# A nanobody against the helical face of a NifU domain

How does a protein grip a surface where greasy leucine and isoleucine side chains lie among tyrosine, histidine and serine? It has to cover the nonpolar parts without stranding polar groups or crowding the backbone. That is the problem posed by this largely helical site on the NIF system FeS cluster assembly NifU C-terminal domain-containing protein from Candidatus Uhrbacteria. All structures and effects here come from computation, not from experiment.

Target: MDARLQIEEGIAHLKPILASAGRAIDVVEVATPKAVIRLSGFCGGCACSDSYKQGLRDLIAERCPELTDISFIEV

Starting nanobody: QVQLQESGGGLVQAGGSLRLSCAASGIDIKYFDVAWYRQTPGKQRERIAIISTSGSTDYVDSVKGRFTISRDDAKNTMYLQMNSLIPEDTAVYYCNLRHTFGGAIHQFWGRGTQVTVSS

Here is the predicted structure of the unmutated complex.
Amino acid sequence: MDARLQIEEGIAHLKPILASAGRAIDVVEVATPKAVIRLSGFCGGCACSDSYKQGLRDLIAERCPELTDISFIEV
Amino acid sequence: QVQLQESGGGLVQAGGSLRLSCAASGIDIKYFDVAWYRQTPGKQRERIAIISTSGSTDYVDSVKGRFTISRDDAKNTMYLQMNSLIPEDTAVYYCNLRHTFGGAIHQFWGRGTQVTVSS
């Protein structure tokens, strides 16, 4: 199973919610054990981006446990 | 654009019934807990019924046994069947969607529909 596809499927329903607020989540890179995810349009270090980071860590831990090194790029 | 549209409100005699509908567009309700709230002038909006993504329901005591919440995820629509109506049920009724991802909470509200119960 493609780990990138598993992450994309797990967040697909969030994309219209985020887009209505000018926000986006993009999977930048998946190279086991690493995943790099970009958060766009969030408040830059505010609590709202931290909530989404935790949701993404939980999603990845459940669906792609081999990805143990998760990095976020906030733009 | 996410939009929720209530329908089915109106004027009804005490003891009567109404069925409220809430149709969603721009979002898939299957990912959300769905709820009905109501509000009378000068008071806080209160949640009267909720149905979770798993189908579990909960009601406030004042409507238990009289109101039934339901969802049809395939039609992207939720419902409130209101039986044995009393004048105290007079309010604006709102549908609500709530989703949590990690610690983030997403909510959407309908515009509201008036229900008036005459004695």

Numbering runs sequentially along each chain, not by an antibody scheme.

In the binder's CDR1 loop, Ile27 and Phe32 rest on target Ile17, and Tyr31 on target His13. In CDR3, Phe101 lies against target Leu14, Tyr52, Gly55 and Leu56, Ala104 against Tyr52, and Phe108 against Ile17. Binder His99 hydrogen-bonds to target His13, while binder His106 touches target Ile17 and Tyr52 and hydrogen-bonds to the latter. Each step modifies the best design so far and is compared with it.

## The aromatic side chains of CDR1 and CDR3

Step 1. What does F101Y/A104I do to recognition of the target?

Prediction: recognition suffers. The variant cannot be placed reliably on the target, so its contacts are unknown. Tyr101 may bring a hydroxyl into the greasy patch around target Leu14 and Leu56, or branched Ile104 may crowd target Tyr52.

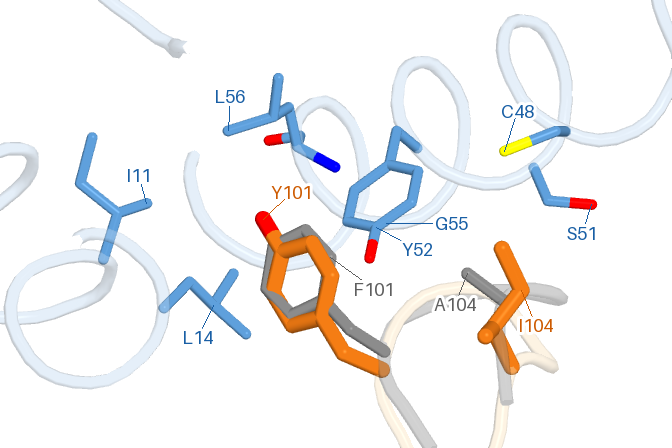
F101Y/A104I near target Leu14, Tyr52 and Leu56, with old side chains gray, new ones orange and target residues blue. In every panel, a dashed line is a polar contact in that particular model; a bond that most other predictions lack is treated as absent in the text.

Step 2. Does Y31G/F101M make the nanobody bind better?

Prediction: no, it binds far worse. No dependable binding arrangement emerges. Glycine removes the ring that covers target His13, and methionine replaces the flat Phe101 with a flexible chain. Either loss could be responsible.

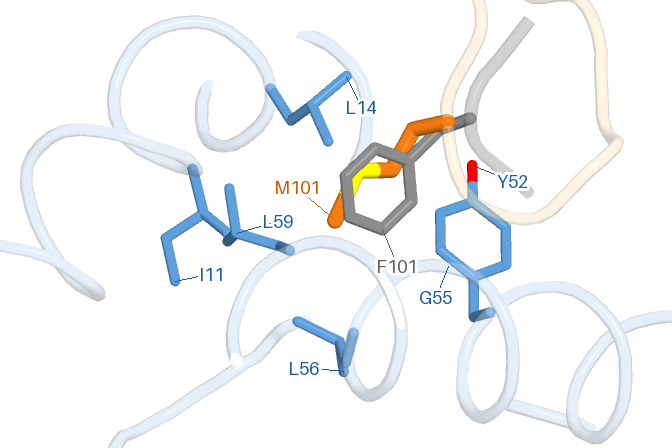
F101M among target Leu14, Tyr52, Gly55 and Leu56.

Step 3. In which direction does Y31L/H106W move binding?

Prediction: steeply downward. The docking is again uncertain. Leucine offers target His13 no aromatic face, and tryptophan may be too bulky for the place His106 occupies beside target Ile17 and Tyr52.

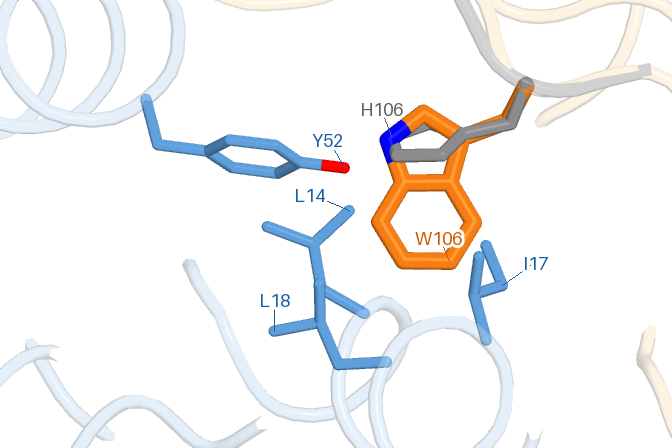
H106W, laid onto the earlier design's pose, near target Ile17 and Tyr52.

Step 4. Before anyone orders I27V/H106K, does it hurt binding?

Prediction: yes, badly. The model settles on no clear complex. Valine shortens a side chain that touches target Ile17, while lysine may bring a poorly accommodated positive charge to that same nonpolar residue. This step cannot separate the two.

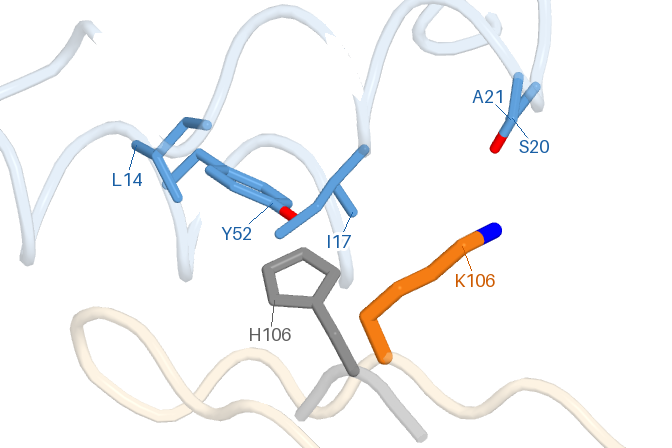
H106K near target Leu14, Ile17 and Tyr52.

Step 5. Does F32L/F101W retain less affinity than the best design so far?

Prediction: yes, it retains less. Leucine removes a ring from target Ile17, and tryptophan enlarges the one beside target Leu14 and Tyr52. Without a trustworthy placement, poor fit is only a guess. The starting design still stands.

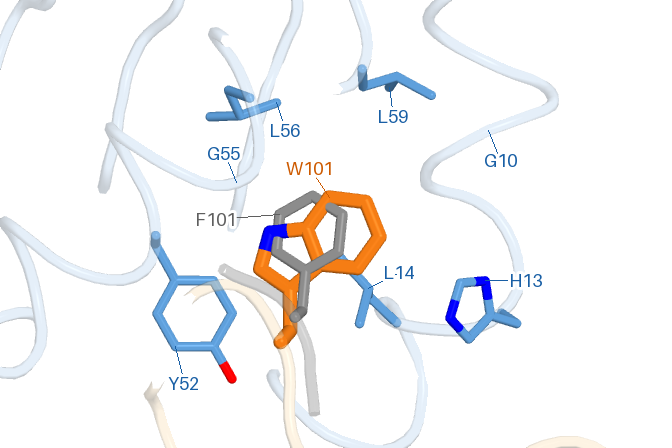
F101W among target Leu14, Tyr52, Gly55 and Leu56.

## The CDR3 loop along the Tyr52 helix

Step 6. How does G102R affect recognition?

Prediction: recognition weakens. Binder Gly102 only grazes target Ser51 and Gly55, and with arginine there the complex becomes uncertain. Since this substitution comes alone, we can infer that the position needs glycine's small size or its backbone freedom.

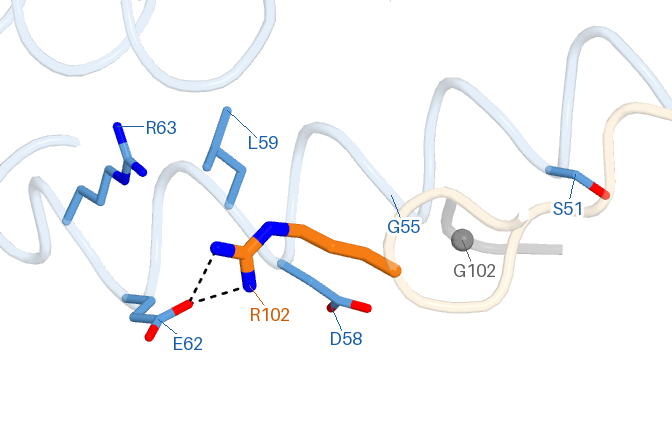
G102R near target Ser51, Gly55 and Asp58.

Step 7. Is I105T/H106D a better binder?

Prediction: yes, binding goes up. Asp106 keeps the contact with target Ile17 and the hydrogen bond to Tyr52, though it no longer lies against that ring. Binder Phe101 now also reaches target Leu59. A compact carboxylate may suit the tyrosine and let the loop settle. Position 105 makes no lasting target contact before or after, but could still contribute indirectly. Both substitutions are carried forward.

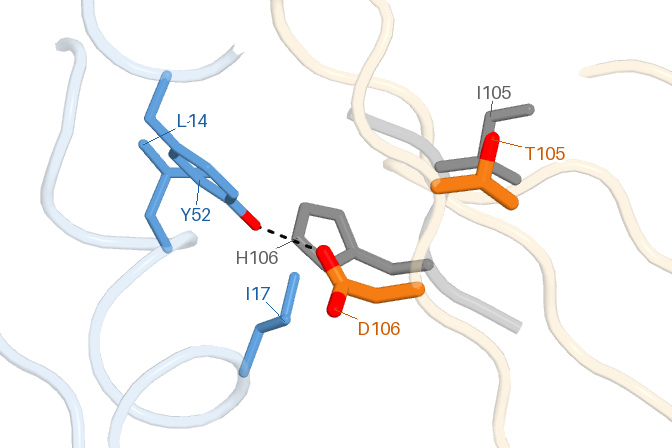
I105T/H106D with target Leu14, Ile17 and Tyr52.

Step 8. Which way does binding shift with I27L/G102L?

Prediction: sharply downward. In the best design so far, Ile27 only brushes target Ile17, and Gly102 skims target Ser51, Gln54 and Gly55. The variant has no convincing placement. Given the arginine result, bulk at 102 is the likelier cause.

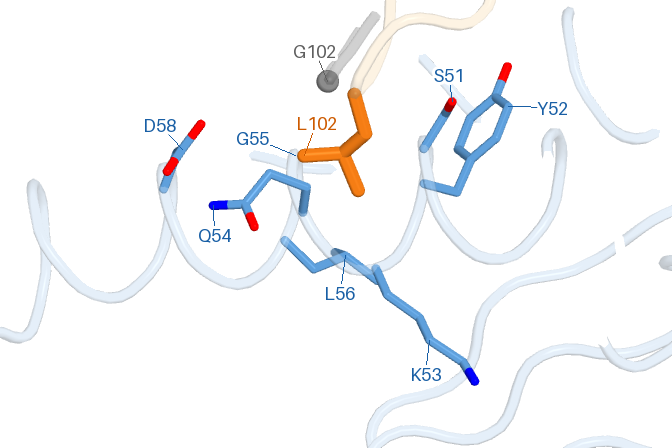
G102L, laid onto the earlier design's pose, beside target Ser51, Gln54 and Gly55.

Step 9. Would G103K/D106A cost us binding?

Prediction: yes, binding suffers. Lys103 presses on target Ser51, which glycine hardly reaches, and binder Ala104 joins it there. But Ala106 cannot hydrogen-bond to target Tyr52 and scarcely meets Ile17, while binder Phe101 loses target Leu59. The new contacts apparently do not repay those losses.

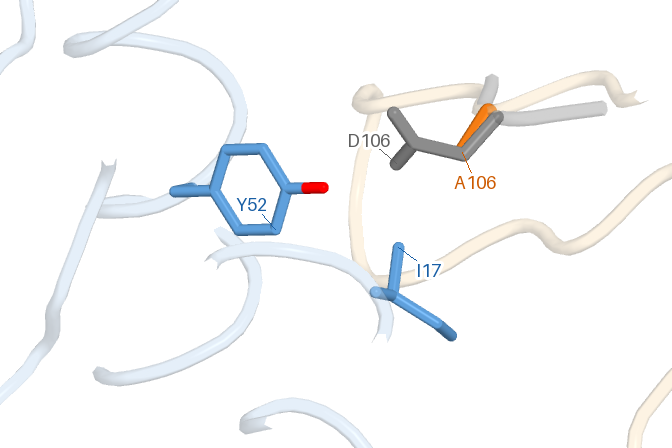
D106A beside target Ile17 and Tyr52.

Step 10. Is less affinity left after H99N/G103P?

Prediction: yes, much less. His99 by now touches target His13 and Ile17 and hydrogen-bonds to His13, whereas Asn99 keeps only Ile17. Pro103 gains contact with target Ser51 and Gln54, but may constrain the loop unfavorably. Either substitution could account for the drop.

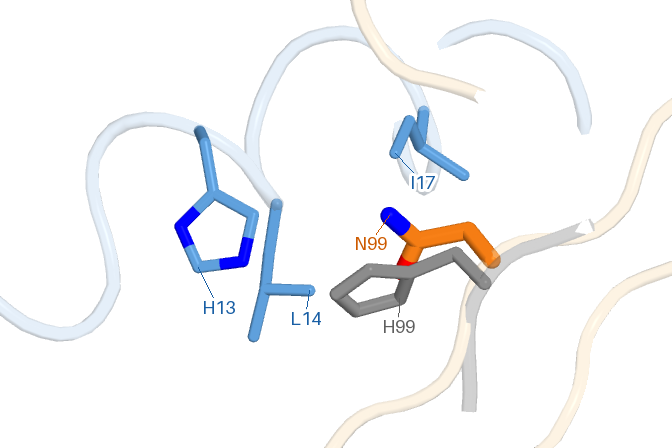
H99N near target His13, Leu14 and Ile17.

## The His13 contact and the tip of CDR3

Step 11. What happens to recognition with Y31S?

Prediction: it suffers greatly. Ser31 still touches target His13, so the contacts alone do not explain the loss. A reasonable inference is that the broad tyrosine ring covers the histidine in a way that a small hydroxyl side chain cannot.

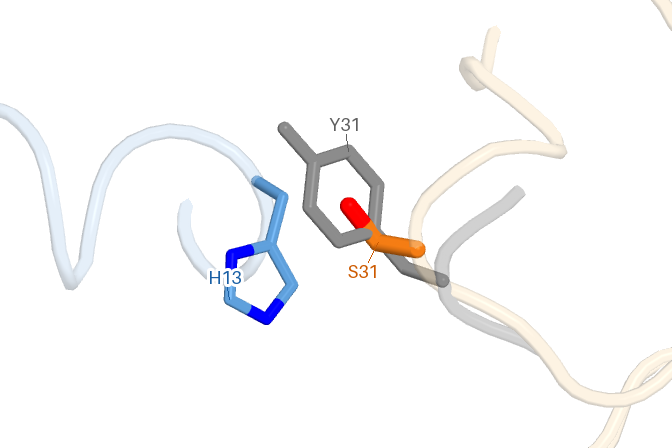
Y31S beside target His13.

Step 12. Does F101P improve binding?

Prediction: no, it binds much worse. Phe101 spans target Leu14, Tyr52, Gly55, Leu56 and Leu59, and the proline variant finds no reliable seat. Proline probably fails to fill that space, and it also restricts the backbone.

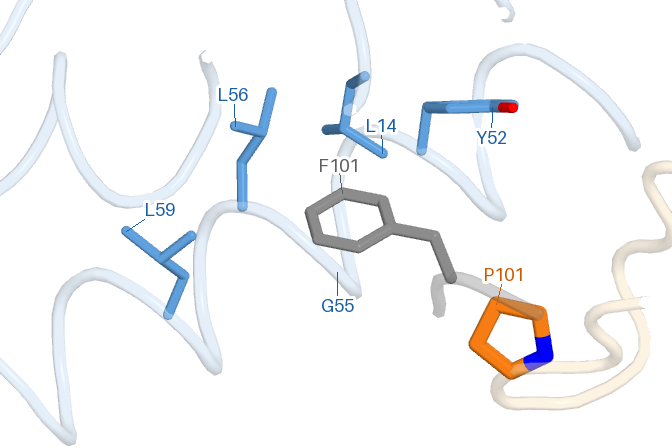
F101P, laid onto the earlier design's pose, among target Leu14, Tyr52, Leu56 and Leu59.

Step 13. Where does F32L/F101W take binding now that Thr105 and Asp106 are present?

Prediction: far downward. Leu32 makes only glancing contact with target Ile17. Trp101 keeps most of phenylalanine's partners but misses target Leu59, so a larger ring does not necessarily reach more of the patch. The two effects remain entangled.

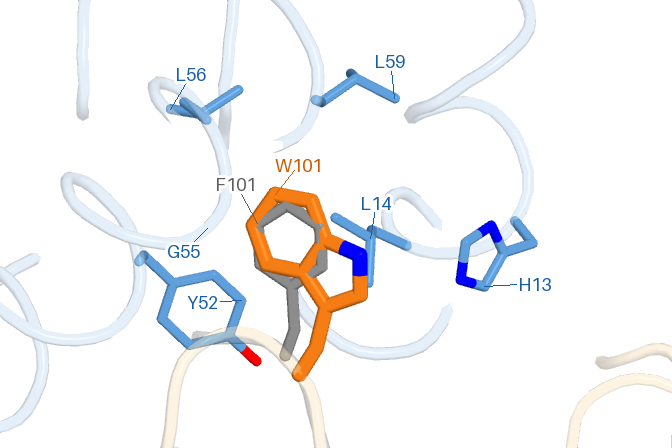
F101W with target Leu14, Tyr52, Leu56 and Leu59.

Step 14. Does G102L harm binding on its own?

Prediction: yes, severely. The modelled complex is unreliable once leucine replaces the glycine beside target Ser51, Gln54 and Gly55. This substitution is therefore sufficient to explain step 8. With both a charged and a greasy side chain faring poorly, space or backbone shape seems to be the issue.

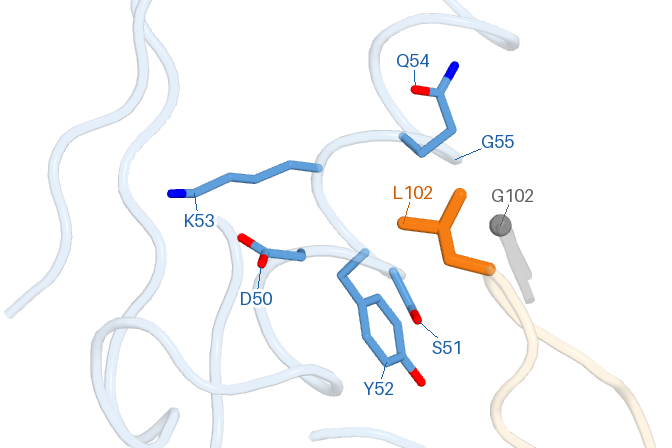
G102L, laid onto the earlier design's pose, near target Ser51, Tyr52, Gln54 and Gly55.

## CDR1 and the flanks of CDR3

Step 15. Does I27V hold the target less tightly than the best design so far?

Prediction: no, it holds more tightly. Ile27 only brushes target Ile17, whereas Val27 sits against target Pro16. The shorter nonpolar side chain may fit this edge of the helix more closely. Val27 is kept, and suspicion for step 4 shifts toward Lys106, although the background differs.

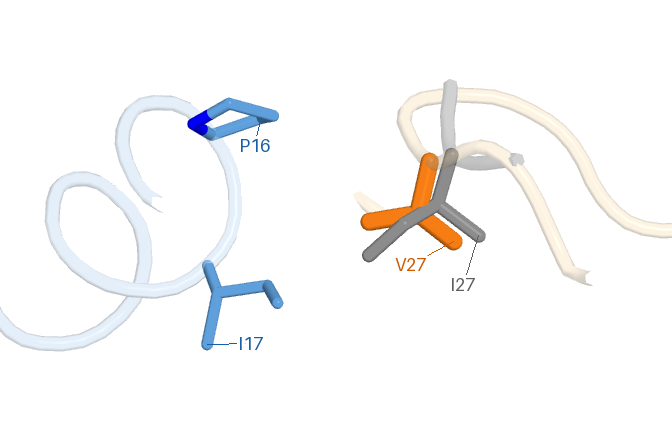
I27V beside target Pro16 and Ile17.

Step 16. How well does Y31F/G102S recognize the target?

Prediction: far less well. No credible complex is found. Phenylalanine keeps the ring that faces target His13 but drops its hydroxyl, and serine adds a side chain at the sensitive position 102. We therefore cannot conclude that the tyrosine hydroxyl matters.

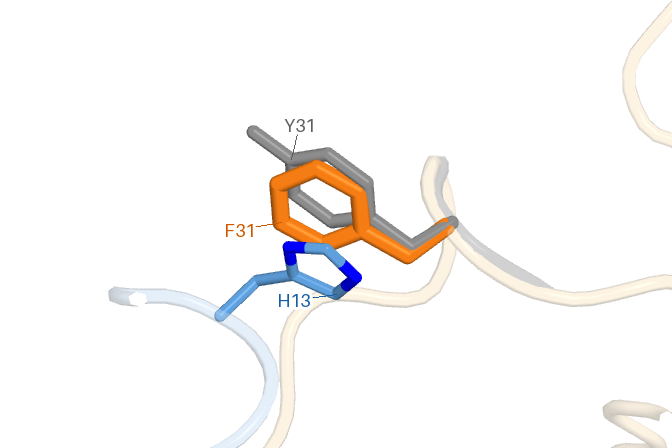
Y31F, laid onto the earlier design's pose, beside target His13.

Step 17. Does F32A/A104L strengthen binding?

Prediction: yes, binding rises. Ala32 gives up target Ile17, while Leu104 keeps the contact with target Tyr52 using a larger nonpolar surface. Binder Val27 moves from target Pro16 to Ile17, and binder Gly102 gains a backbone-to-backbone hydrogen bond with Tyr52. Binder His99 loses both its contact and its hydrogen bond with target His13. The nanobody seems to reseat itself, and neither substitution can take sole credit. Both are kept.

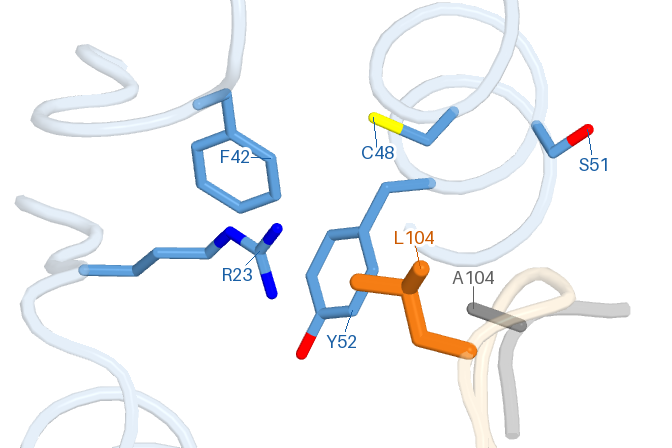
A104L near target Arg23, Phe42, Cys48 and Tyr52.

Step 18. In which direction does H99M/L104F change binding?

Prediction: strongly downward. His99 touches target Ile17 and Leu104 touches target Tyr52, but their replacements yield no dependable arrangement. Phenylalanine may overfill its space, or methionine may be a poor stand-in for the histidine ring. Neither is kept.

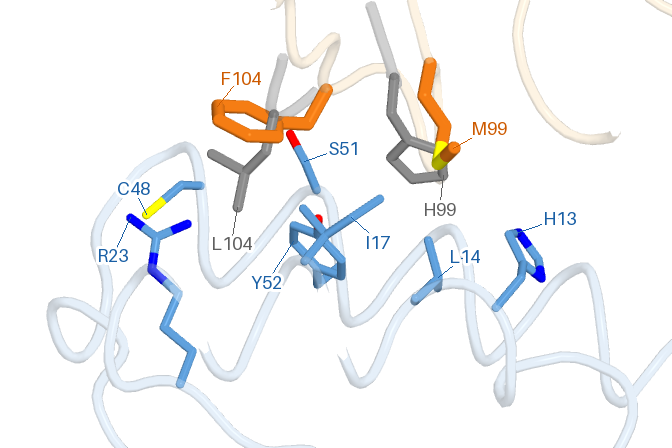
H99M/L104F near target His13, Ile17, Cys48 and Tyr52.

## What the target asks of a binder

The best design overall comes from step 17 and carries I27V/F32A/A104L/I105T/H106D. It is predicted to bind far better than the start, with a confidently modelled interface.

Final nanobody: QVQLQESGGGLVQAGGSLRLSCAASGVDIKYADVAWYRQTPGKQRERIAIISTSGSTDYVDSVKGRFTISRDDAKNTMYLQMNSLIPEDTAVYYCNLRHTFGGLTDQFWGRGTQVTVSS

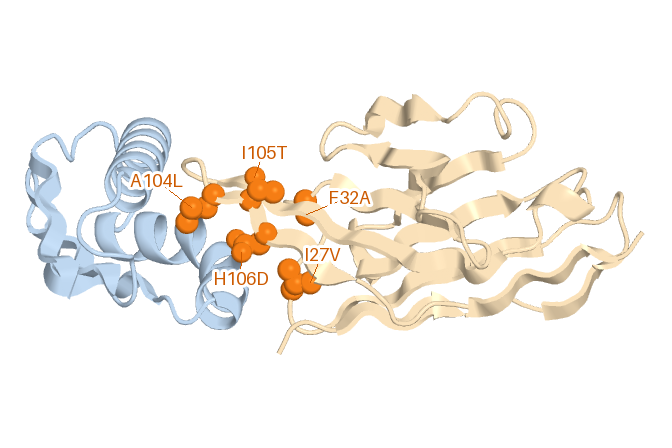
The whole final complex, with the target pale blue, the binder pale orange and side chains that differ from the start as orange spheres.

The predictions favor phenylalanine at binder position 101, spanning target Leu14, Tyr52, Gly55, Leu56 and Leu59, and tyrosine at 31, covering target His13. They favor glycine at 102, whose backbone bonds to target Tyr52. Leucine at 104 suits that tyrosine too, though it is tested only together with Ala32.

Target Ile17 gathers binder Val27, His99, Asp106 and Phe108, the last also touching target Ser20. Here the predictions favor a small branched side chain at 27 and, alongside Thr105, a compact acidic one at 106. The hydrogen bond from Asp106 to target Tyr52 is not evident in the final model, so it may not be essential.

The clearest things to avoid are a long or bulky side chain at 102, proline at 101 and serine at 31. Other replacements at 31 and 101, changes at 99 or 103, tryptophan, lysine or alanine at 106, and isoleucine or phenylalanine at 104 are also disfavored, but only on the evidence of paired substitutions.